# Nanobody replacements against a Bacillaceae TNase-like protein

A phenylalanine on a loop between strands was the most distinctive residue of the site, an aromatic-rich surface of a TNase-like domain-containing protein from Bacillaceae. The binder was a 126-residue nanobody. Both chains were numbered sequentially, without an antibody numbering scheme.

Target sequence: MQPYFYNAECIGVTDGDTCTVKIDVGFGFSTIQKLRFLGVNTPERHVEGYEEATQFTEDKILNKEIIINTHKKDAFGRWLADIYYKEDDAYRSLNEDLLTNELAVVYK

Starting nanobody: QVQLQESGGGLVQAGGSLRLSCAASGGVSSIIAMAWFRQAPGKAREFAAGIAVPFGVTDYEDSVKGRFTISRDNAKNTMYLQMNSLKPEDTAVYYCAAKVIYVRGGRIDLTYSYYWGKGTQVTVSS

Modelled complex:
Amino acid sequence: MQPYFYNAECIGVTDGDTCTVKIDVGFGFSTIQKLRFLGVNTPERHVEGYEEATQFTEDKILNKEIIINTHKKDAFGRWLADIYYKEDDAYRSLNEDLLTNELAVVYK
Amino acid sequence: QVQLQESGGGLVQAGGSLRLSCAASGGVSSIIAMAWFRQAPGKAREFAAGIAVPFGVTDYEDSVKGRFTISRDNAKNTMYLQMNSLKPEDTAVYYCAAKVIYVRGGRIDLTYSYYWGKGTQVTVSS
Repeated sequence: MQPYFYNAECIGVTDGDTCTVKIDVGFGFSTIQKLRFLGVNTPERHVEGYEEATQFTEDKILNKEIIINTHKKDAFGRWLADIYYKEDDAYRSLNEDLLTNELAVVYK
Repeated sequence: QVQLQESGGGLVQAGGSLRLSCAASGGVSSIIAMAWFRQAPGKAREFAAGIAVPFGVTDYEDSVKGRFTISRDNAKNTMYLQMNSLKPEDTAVYYCAAKVIYVRGGRIDLTYSYYWGKGTQVTVSS
């Protein structure tokens, strides 16, 4: 498995499990990509829990530097990814935290 | 460690074409980006073209846009630079570079390393 870890900045949040990031590729260039959080599903717009999941994701990553681990592109042009954010001098998995805070369900 | 070997340089007349290759070996599974840099006589080494390995996204320095095309054969771990419509100002040593990632421990601690080839000379005569 190729270990595609990058430093990135979250520049937009679509909902609790989807965001837009500016990825530092290296060599002085970057790329803007849409990410879908791997293995989790948050409520869609107009479904109970949408605003809470979206706010949680925004609070943790919006306009912040994060670490991402990209896997593959989905059918909608989003990169399936694990999202790691820094809190209390340690990186936490946003994917896992959405589940443990009951904001998302497991999505295979 | 990653080793990079350039080839395909040489002497060519203005308006001509060359294709550079950069073969990567050693720890290649950890390469997340590759690039070509060039250094003209008396100048600083400058970015020419880059490619992000999983995304396939490319970037070019403005003076080579439309004339140079970067590509990569993932199965061979080889990057190419197709250089068309060459000009005398393209004369330089061209270096292959790779960005390699190491991930440490349970606290997610990233370490990036950059590897460079020895370079290949491209000389464009008028």

All structures were computed, and every effect came from comparing modelled interfaces, with nothing measured.

At the start, nanobody residues from CDR1, CDR3 and the framework surrounded that phenylalanine, the target's Phe27. CDR2 lay against the neighbouring strands, while CDR3 also reached the target's Phe5, Ile67, Tyr84 and Tyr91. Each step was made on the running best and compared with it.

## Step 1. Positions 107 and 110

In the variant with phenylalanine in place of Arg107 and isoleucine in place of Leu110, both in CDR3, the predicted interaction was preserved. Position 107 traded a hydrogen bond to the backbone of the target's Asp89 for packing against Phe5, Tyr84 and Tyr91. Isoleucine kept leucine's contacts with the target's Phe5 and Ile67. The added aromatic packing brought no net gain, and neither replacement was kept.

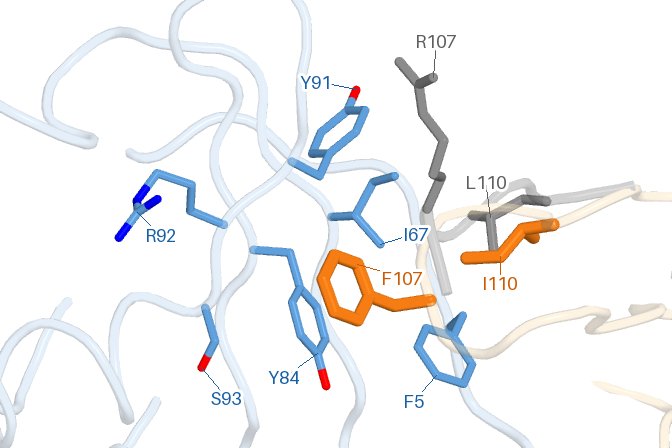
Phenylalanine in place of Arg107 and isoleucine in place of Leu110 near the target's Phe5, Ile67, Tyr84 and Tyr91, with the old binder laid onto the new pose (old side chains gray, new orange, target residues blue). Only one of the repeated predictions is pictured each time, with dashes for its possible hydrogen bonds; a bond that most other predictions lack is treated as absent in the text.

## Step 2. Position 99

My read on leucine in place of Lys99, in CDR3, was probably no real difference in predicted affinity. Lysine had hydrogen-bonded to the backbone of the target's Val25 and lain against Gly26 and Phe27; leucine retained only Phe27. Contacts around the target's Tyr6 were both gained and lost, perhaps cancelling out. Lysine stayed.

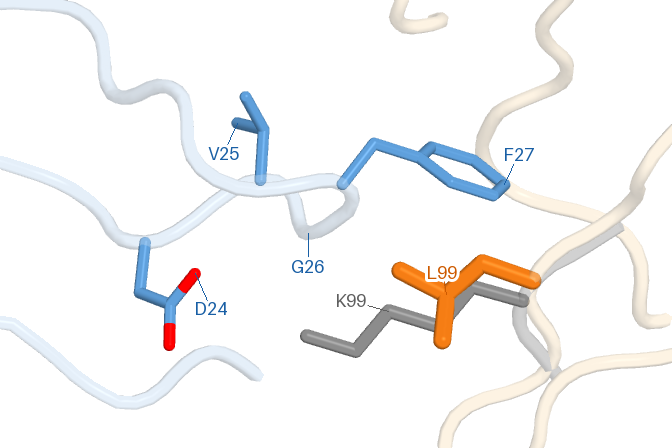
Leucine in place of Lys99, with the target's Val25, Gly26 and Phe27.

## Step 3. Positions 50 and 112

Introducing tyrosine in place of Gly50 (CDR2) and leucine in place of Tyr112 (CDR3) was predicted to weaken binding severely. Gly50 had grazed the target's Phe29, and Tyr112 had packed against and hydrogen-bonded to Asn7. The variant could not be placed reliably on the target, so its contacts were unknown. Crowding at 50 or loss of the ring at 112 could have been responsible. Both replacements were dropped.

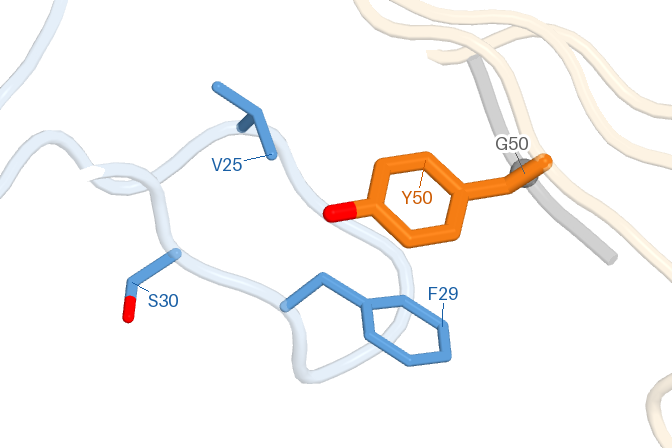
Tyrosine in place of Gly50, with the target's Val25, Phe29 and Ser30.

## Step 4. Position 33

With serine in place of Ala33, in CDR1, the computed affinity held steady. Serine kept alanine's contact with the target's Phe27 and added both packing against Val25 and a hydrogen bond to its backbone. The binder's Phe47, however, lost the target's Phe29. A small polar group seemed tolerable here, but it was not carried forward.

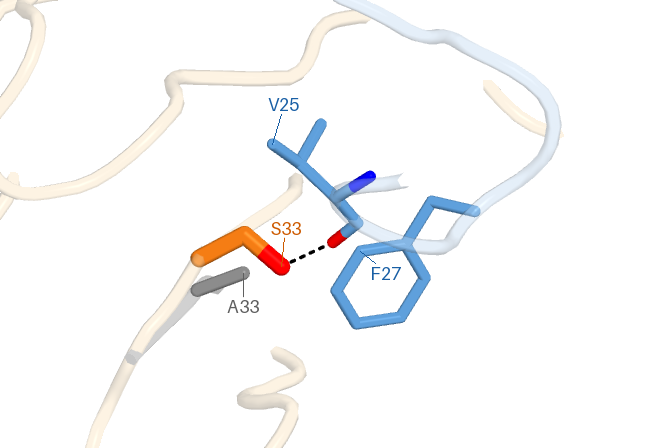
Serine in place of Ala33, with the target's Val25 and Phe27.

## Step 5. Positions 30 and 98

In the variant with leucine in place of Ser30 (CDR1) and arginine in place of Ala98 (CDR3), the modelled interaction was greatly weakened. Leucine packed against the target's Pro3, which serine had only brushed, while position 98 remained marginal to Phe27. The binder's Ile32 lost its backbone hydrogen bond to the target's Tyr6. Either larger side chain may have disturbed the loops, and both were discarded.

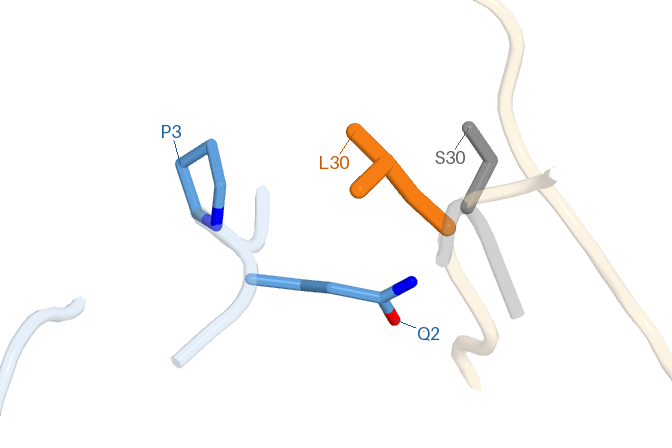
Leucine in place of Ser30, with the target's Gln2 and Pro3.

## Step 6. Position 59

I read glutamate in place of Asp59, in CDR2, as probably neutral for predicted affinity. Both acids rested against the target's Phe29, so the extra methylene apparently found nothing new to do. Aspartate stayed.

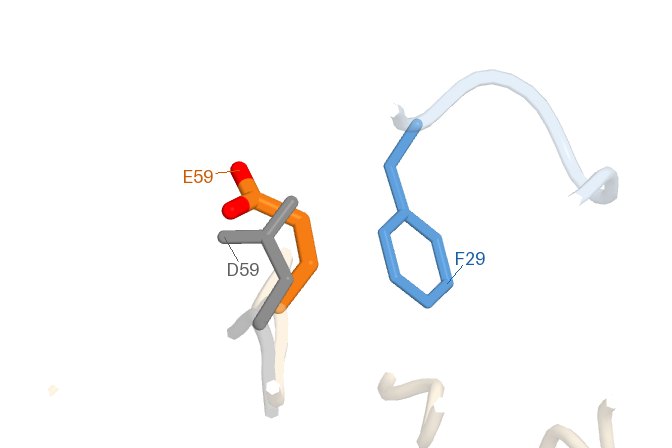
Glutamate in place of Asp59, with the target's Phe29.

## Step 7. Position 99

Putting isoleucine in place of Lys99 was expected to weaken binding. It kept the target's Gly26 and Phe27 but could not hydrogen-bond to the Val25 backbone, and the binder's Ile32 lost its bond to Tyr6. Leucine had lost the same bonds without penalty, so those losses alone did not explain the result. Isoleucine's branch close to the backbone may have fitted poorly. It was not kept.

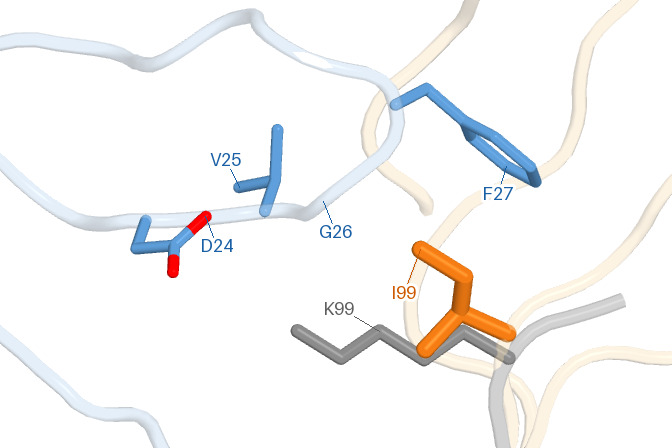
Isoleucine in place of Lys99, with the target's Val25, Gly26 and Phe27.

## Step 8. Position 101

With valine in place of Ile101, in CDR3, the predicted affinity rose. Both side chains made only glancing contact with the target's Pro3 and Phe5, so local contacts did not account for the gain. The binder's Ala33 newly packed against the target's Val25, hinting that the smaller residue let the nanobody settle differently. This variant became the running best.

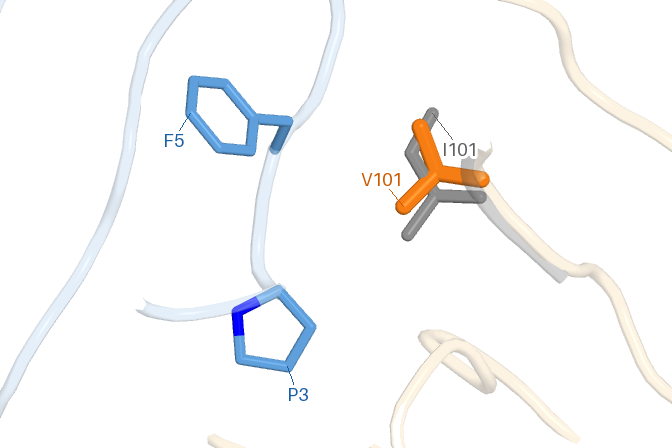
Valine in place of Ile101, with the target's Pro3 and Phe5.

## Step 9. Position 112

In the variant with phenylalanine in place of Tyr112, the computed interaction was preserved. The hydrogen bonds to the target's Asn7 disappeared, but the ring still packed against that residue, suggesting that the hydroxyl contributed little. The running best kept tyrosine.

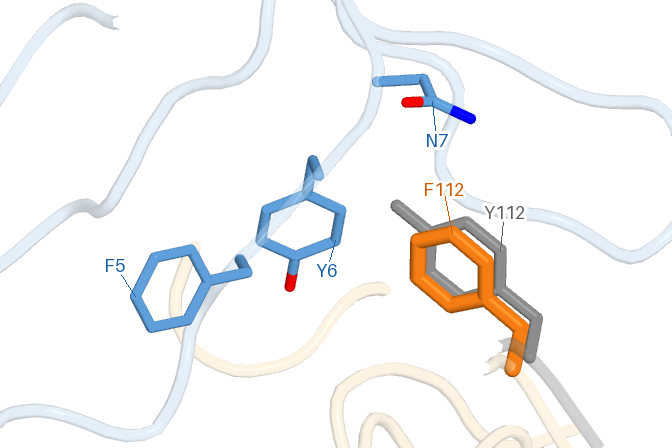
Phenylalanine in place of Tyr112, with the target's Phe5, Tyr6 and Asn7.

## Step 10. Position 57

My read on threonine in place of Val57, in CDR2, was probably no real change in modelled affinity. Threonine, similar to valine in shape, kept the packing against the target's Thr31 and added a hydrogen bond to it. Elsewhere, the binder's Pro54 lost the target's Tyr6 and Lys99 lost its bond to Val25, possibly offsetting that. The running best was unchanged.

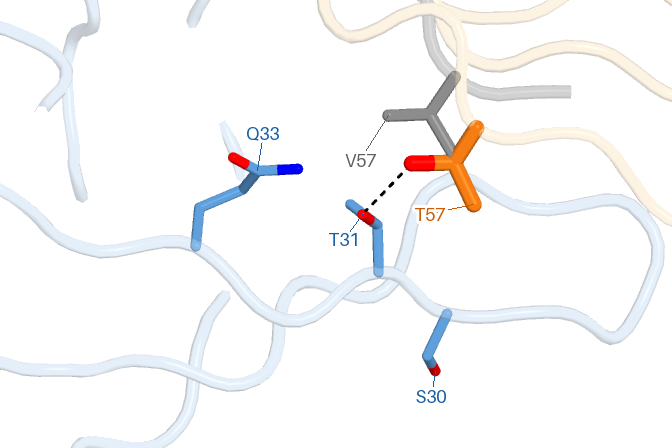
Threonine in place of Val57, with the target's Ser30, Thr31 and Gln33.

## Step 11. Positions 35 and 108

Introducing leucine in place of Ala35 (CDR1) and tyrosine in place of Ile108 (CDR3) was predicted to weaken binding sharply. Leucine still met the target's Phe27. Tyrosine kept Phe5 and Tyr84, hydrogen-bonding to the latter, but gave up isoleucine's contacts with Ile67 and Tyr91. The binder's Ile32 and Ala33 also lost contacts. Extra bulk at either position may have displaced the nanobody, and neither replacement was kept.

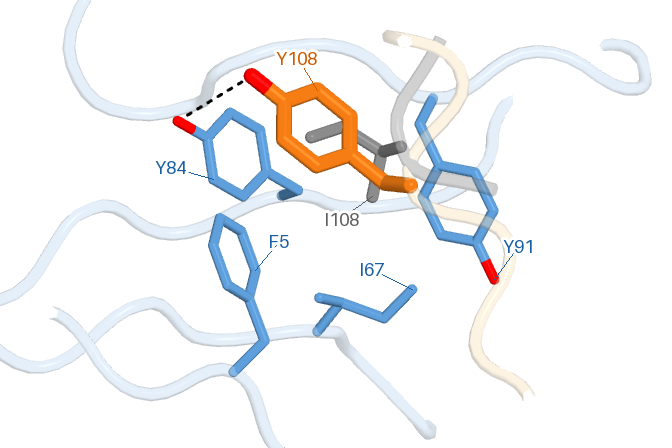
Tyrosine in place of Ile108, with the target's Phe5, Ile67, Tyr84 and Tyr91.

## Step 12. Position 107

With lysine in place of Arg107, the expected affinity held steady. In the running best, arginine no longer had a consistent contact with the target, and lysine found none either. Exchanging these positive side chains seemed immaterial, and arginine stayed.

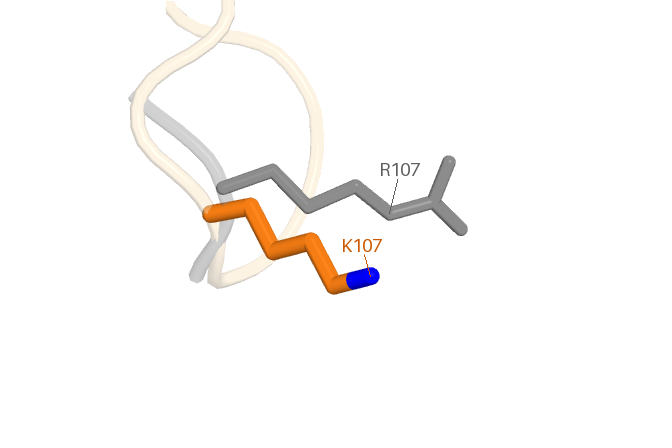
Lysine in place of Arg107, with no target residue close enough to be drawn.

## Step 13. Positions 57 and 110

In the variant with threonine in place of Val57 and isoleucine in place of Leu110, the predicted interaction was strengthened. Threonine again added a hydrogen bond to the target's Thr31, isoleucine retained Phe5 and Ile67, and the binder's Tyr112 gained packing against Phe5. Threonine alone had been neutral, as had isoleucine alongside Phe107, so the gain may have needed both. The pair entered the running best.

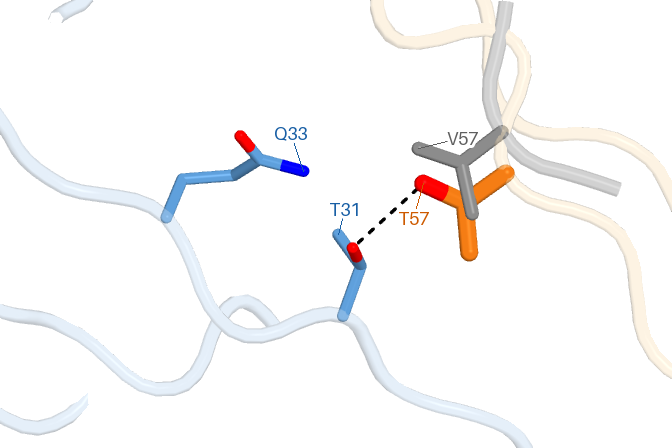
Threonine in place of Val57, with the target's Thr31 and Gln33.

## Step 14. Position 31

I read valine in place of Ile31, in CDR1, as probably making no real difference to computed affinity. Either residue only skimmed the target's Tyr4, consistent with a peripheral position. The binder's Tyr112 lost the target's Phe5 at no evident cost. Isoleucine stayed.

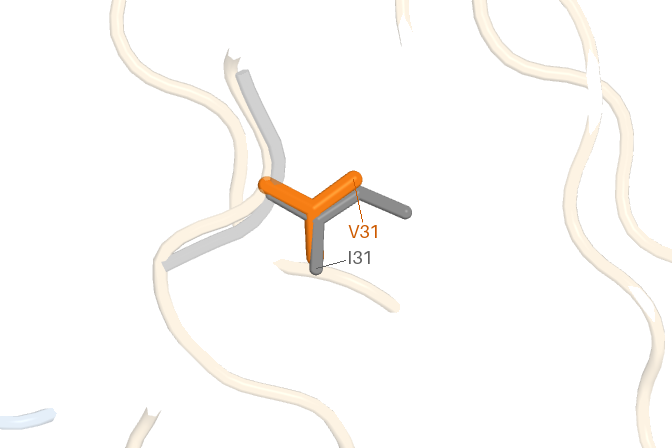
Valine in place of Ile31, with no target residue close enough to be drawn.

## Step 15. Positions 29 and 110

Putting arginine in place of Ser29 (CDR1) and threonine in place of Ile110 was expected to weaken binding. Position 29 remained at the fringe of the target's Pro3, while threonine kept Phe5 but lost Ile67. A smaller, polar side chain on that hydrophobic patch was a plausible cause, although arginine's share was not isolated. Both were dropped.

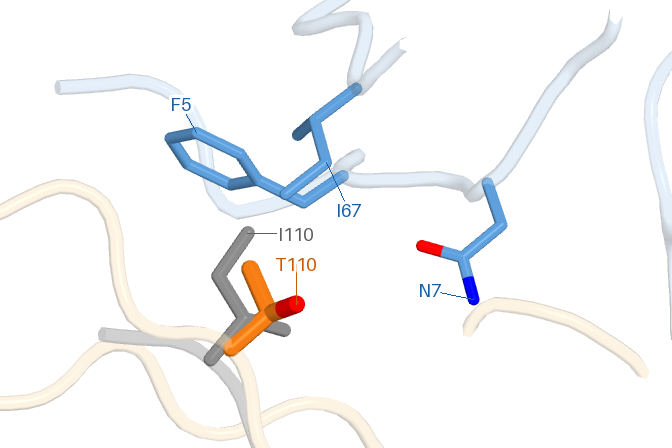
Threonine in place of Ile110, with the target's Phe5, Asn7 and Ile67.

## Step 16. Position 112

With alanine in place of Tyr112, the modelled affinity fell. Tyrosine had lain along the target's Phe5, Tyr6 and Asn7, hydrogen-bonding to the last, whereas alanine made no lasting contact. The binder's Ile32 and Phe47 lost contacts too. Since phenylalanine had been tolerated, the ring seemed to be what mattered. Tyrosine stayed.

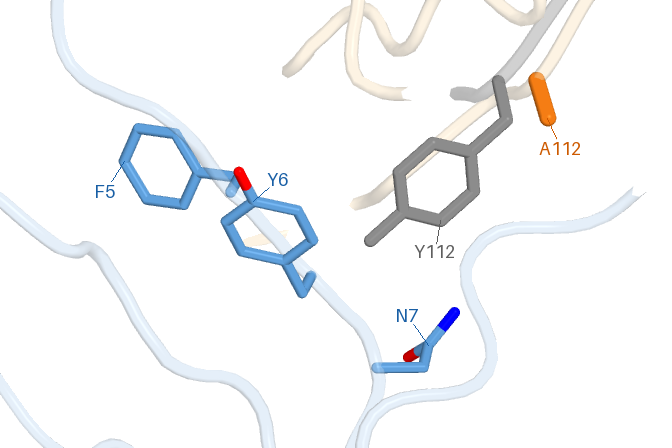
Alanine in place of Tyr112, with the target's Phe5, Tyr6 and Asn7.

## Step 17. Position 30

In the variant with alanine in place of the binder's Ser30, the predicted interaction was preserved. Both small residues scarcely reached the target's Pro3, so the hydroxyl appeared dispensable. The running best was unchanged.

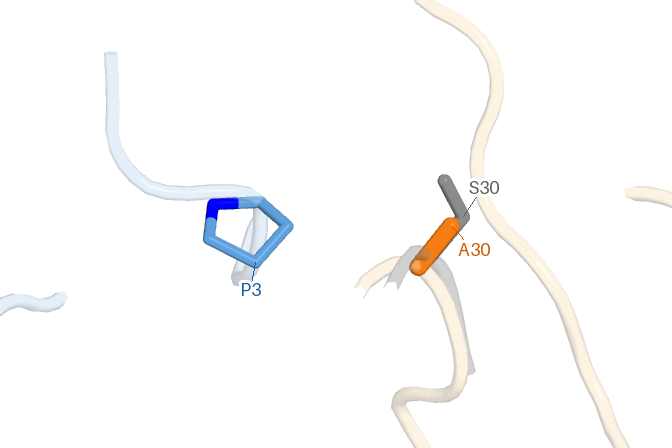
Alanine in place of Ser30, with the target's Pro3.

## Step 18. Position 99

My read on asparagine in place of Lys99 was probably a gain in predicted affinity. Asparagine gave up the target's Gly26 but kept Phe27 and, unlike leucine or isoleucine, the hydrogen bond to the Val25 backbone. The binder's Ala52, Val101 and Ile110 gained packing against the target's Phe29, Phe5 and Tyr6, respectively, though Ile32 and Tyr112 each lost hydrogen bonding. A short, neutral donor may have suited this largely nonpolar spot better than a long, charged one. This became the running best.

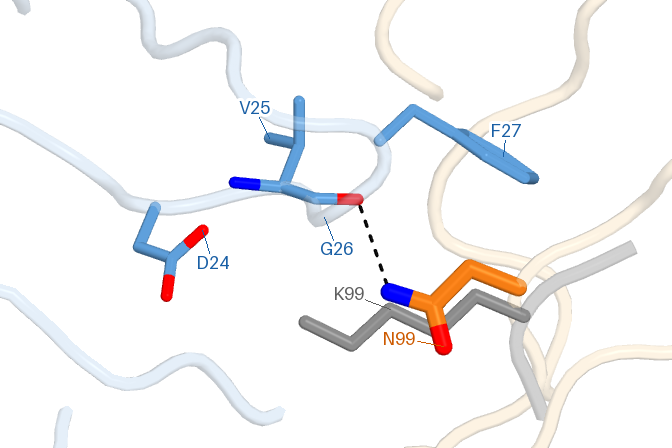
Asparagine in place of Lys99, with the target's Val25, Gly26 and Phe27.

## Step 19. Position 103

Introducing glycine in place of Val103, in CDR3, was predicted to weaken binding. Valine had packed against the target's Phe5; glycine, lacking a side chain, held no contact and may also have loosened the loop. New packing between the binder's Ile32 and the target's Val25 evidently did not compensate. Valine stayed.

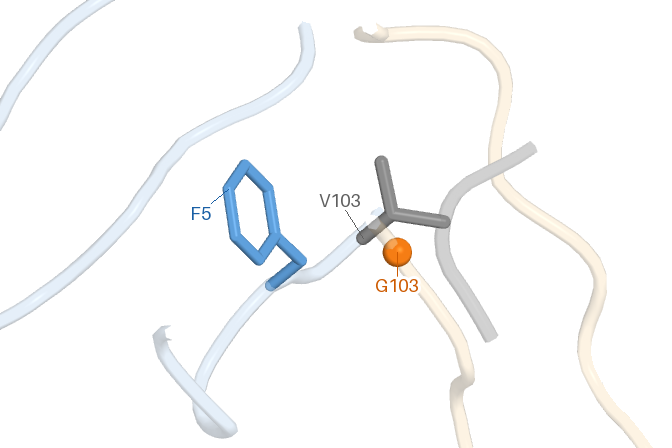
Glycine in place of Val103, with the target's Phe5.

## The final design

The best design came from step 18 and carried Thr57, Asn99, Val101 and Ile110. Its interface was modelled with confidence, and its predicted binding was far better than the starting nanobody's.

Final nanobody: QVQLQESGGGLVQAGGSLRLSCAASGGVSSIIAMAWFRQAPGKAREFAAGIAVPFGTTDYEDSVKGRFTISRDNAKNTMYLQMNSLKPEDTAVYYCAANVVYVRGGRIDITYSYYWGKGTQVTVSS

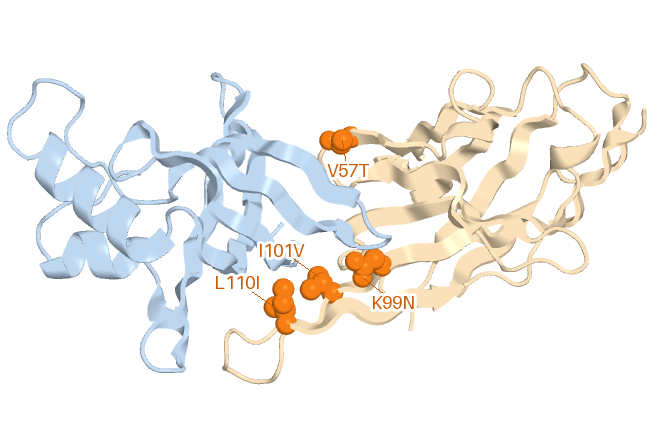
The whole final complex, with the target pale blue, the binder pale orange and side chains differing from the start as orange spheres.

## What the predictions favored

The predictions favored nonpolar packing around the target's aromatic residues. The target's Phe27 sat among the binder's small Ala33, Ala35 and Ala97 and aromatic Phe37, Phe47 and Tyr114. The binder's Phe55, never varied, spanned the target's Tyr6, Ile23, Thr31, Gln33, Thr70 and Trp79. The target's patch of Phe5, Ile67, Tyr84 and Tyr91 was served by aliphatic side chains: valine at 101 and 103, and isoleucine at 108 and 110.

Position 112 needed an aromatic ring beside the target's Asn7, with the hydroxyl optional. Position 99 did best with a short, neutral donor to the target's Val25 backbone, and threonine at 57, bonded to the target's Thr31, was favored when paired with Ile110. Conservative replacements at 30, 31, 33, 59 and 107 made little difference, and an added hydrogen bond did not by itself ensure a predicted gain.

The predictions argued against stripping the side chain from 103 or 112, and against isoleucine at 99. They also disfavored Thr110 with Arg29 and, most strongly, the pairs that added bulk: Tyr50 with Leu112, Leu30 with Arg98, and Leu35 with Tyr108, although no single member of those pairs could be blamed.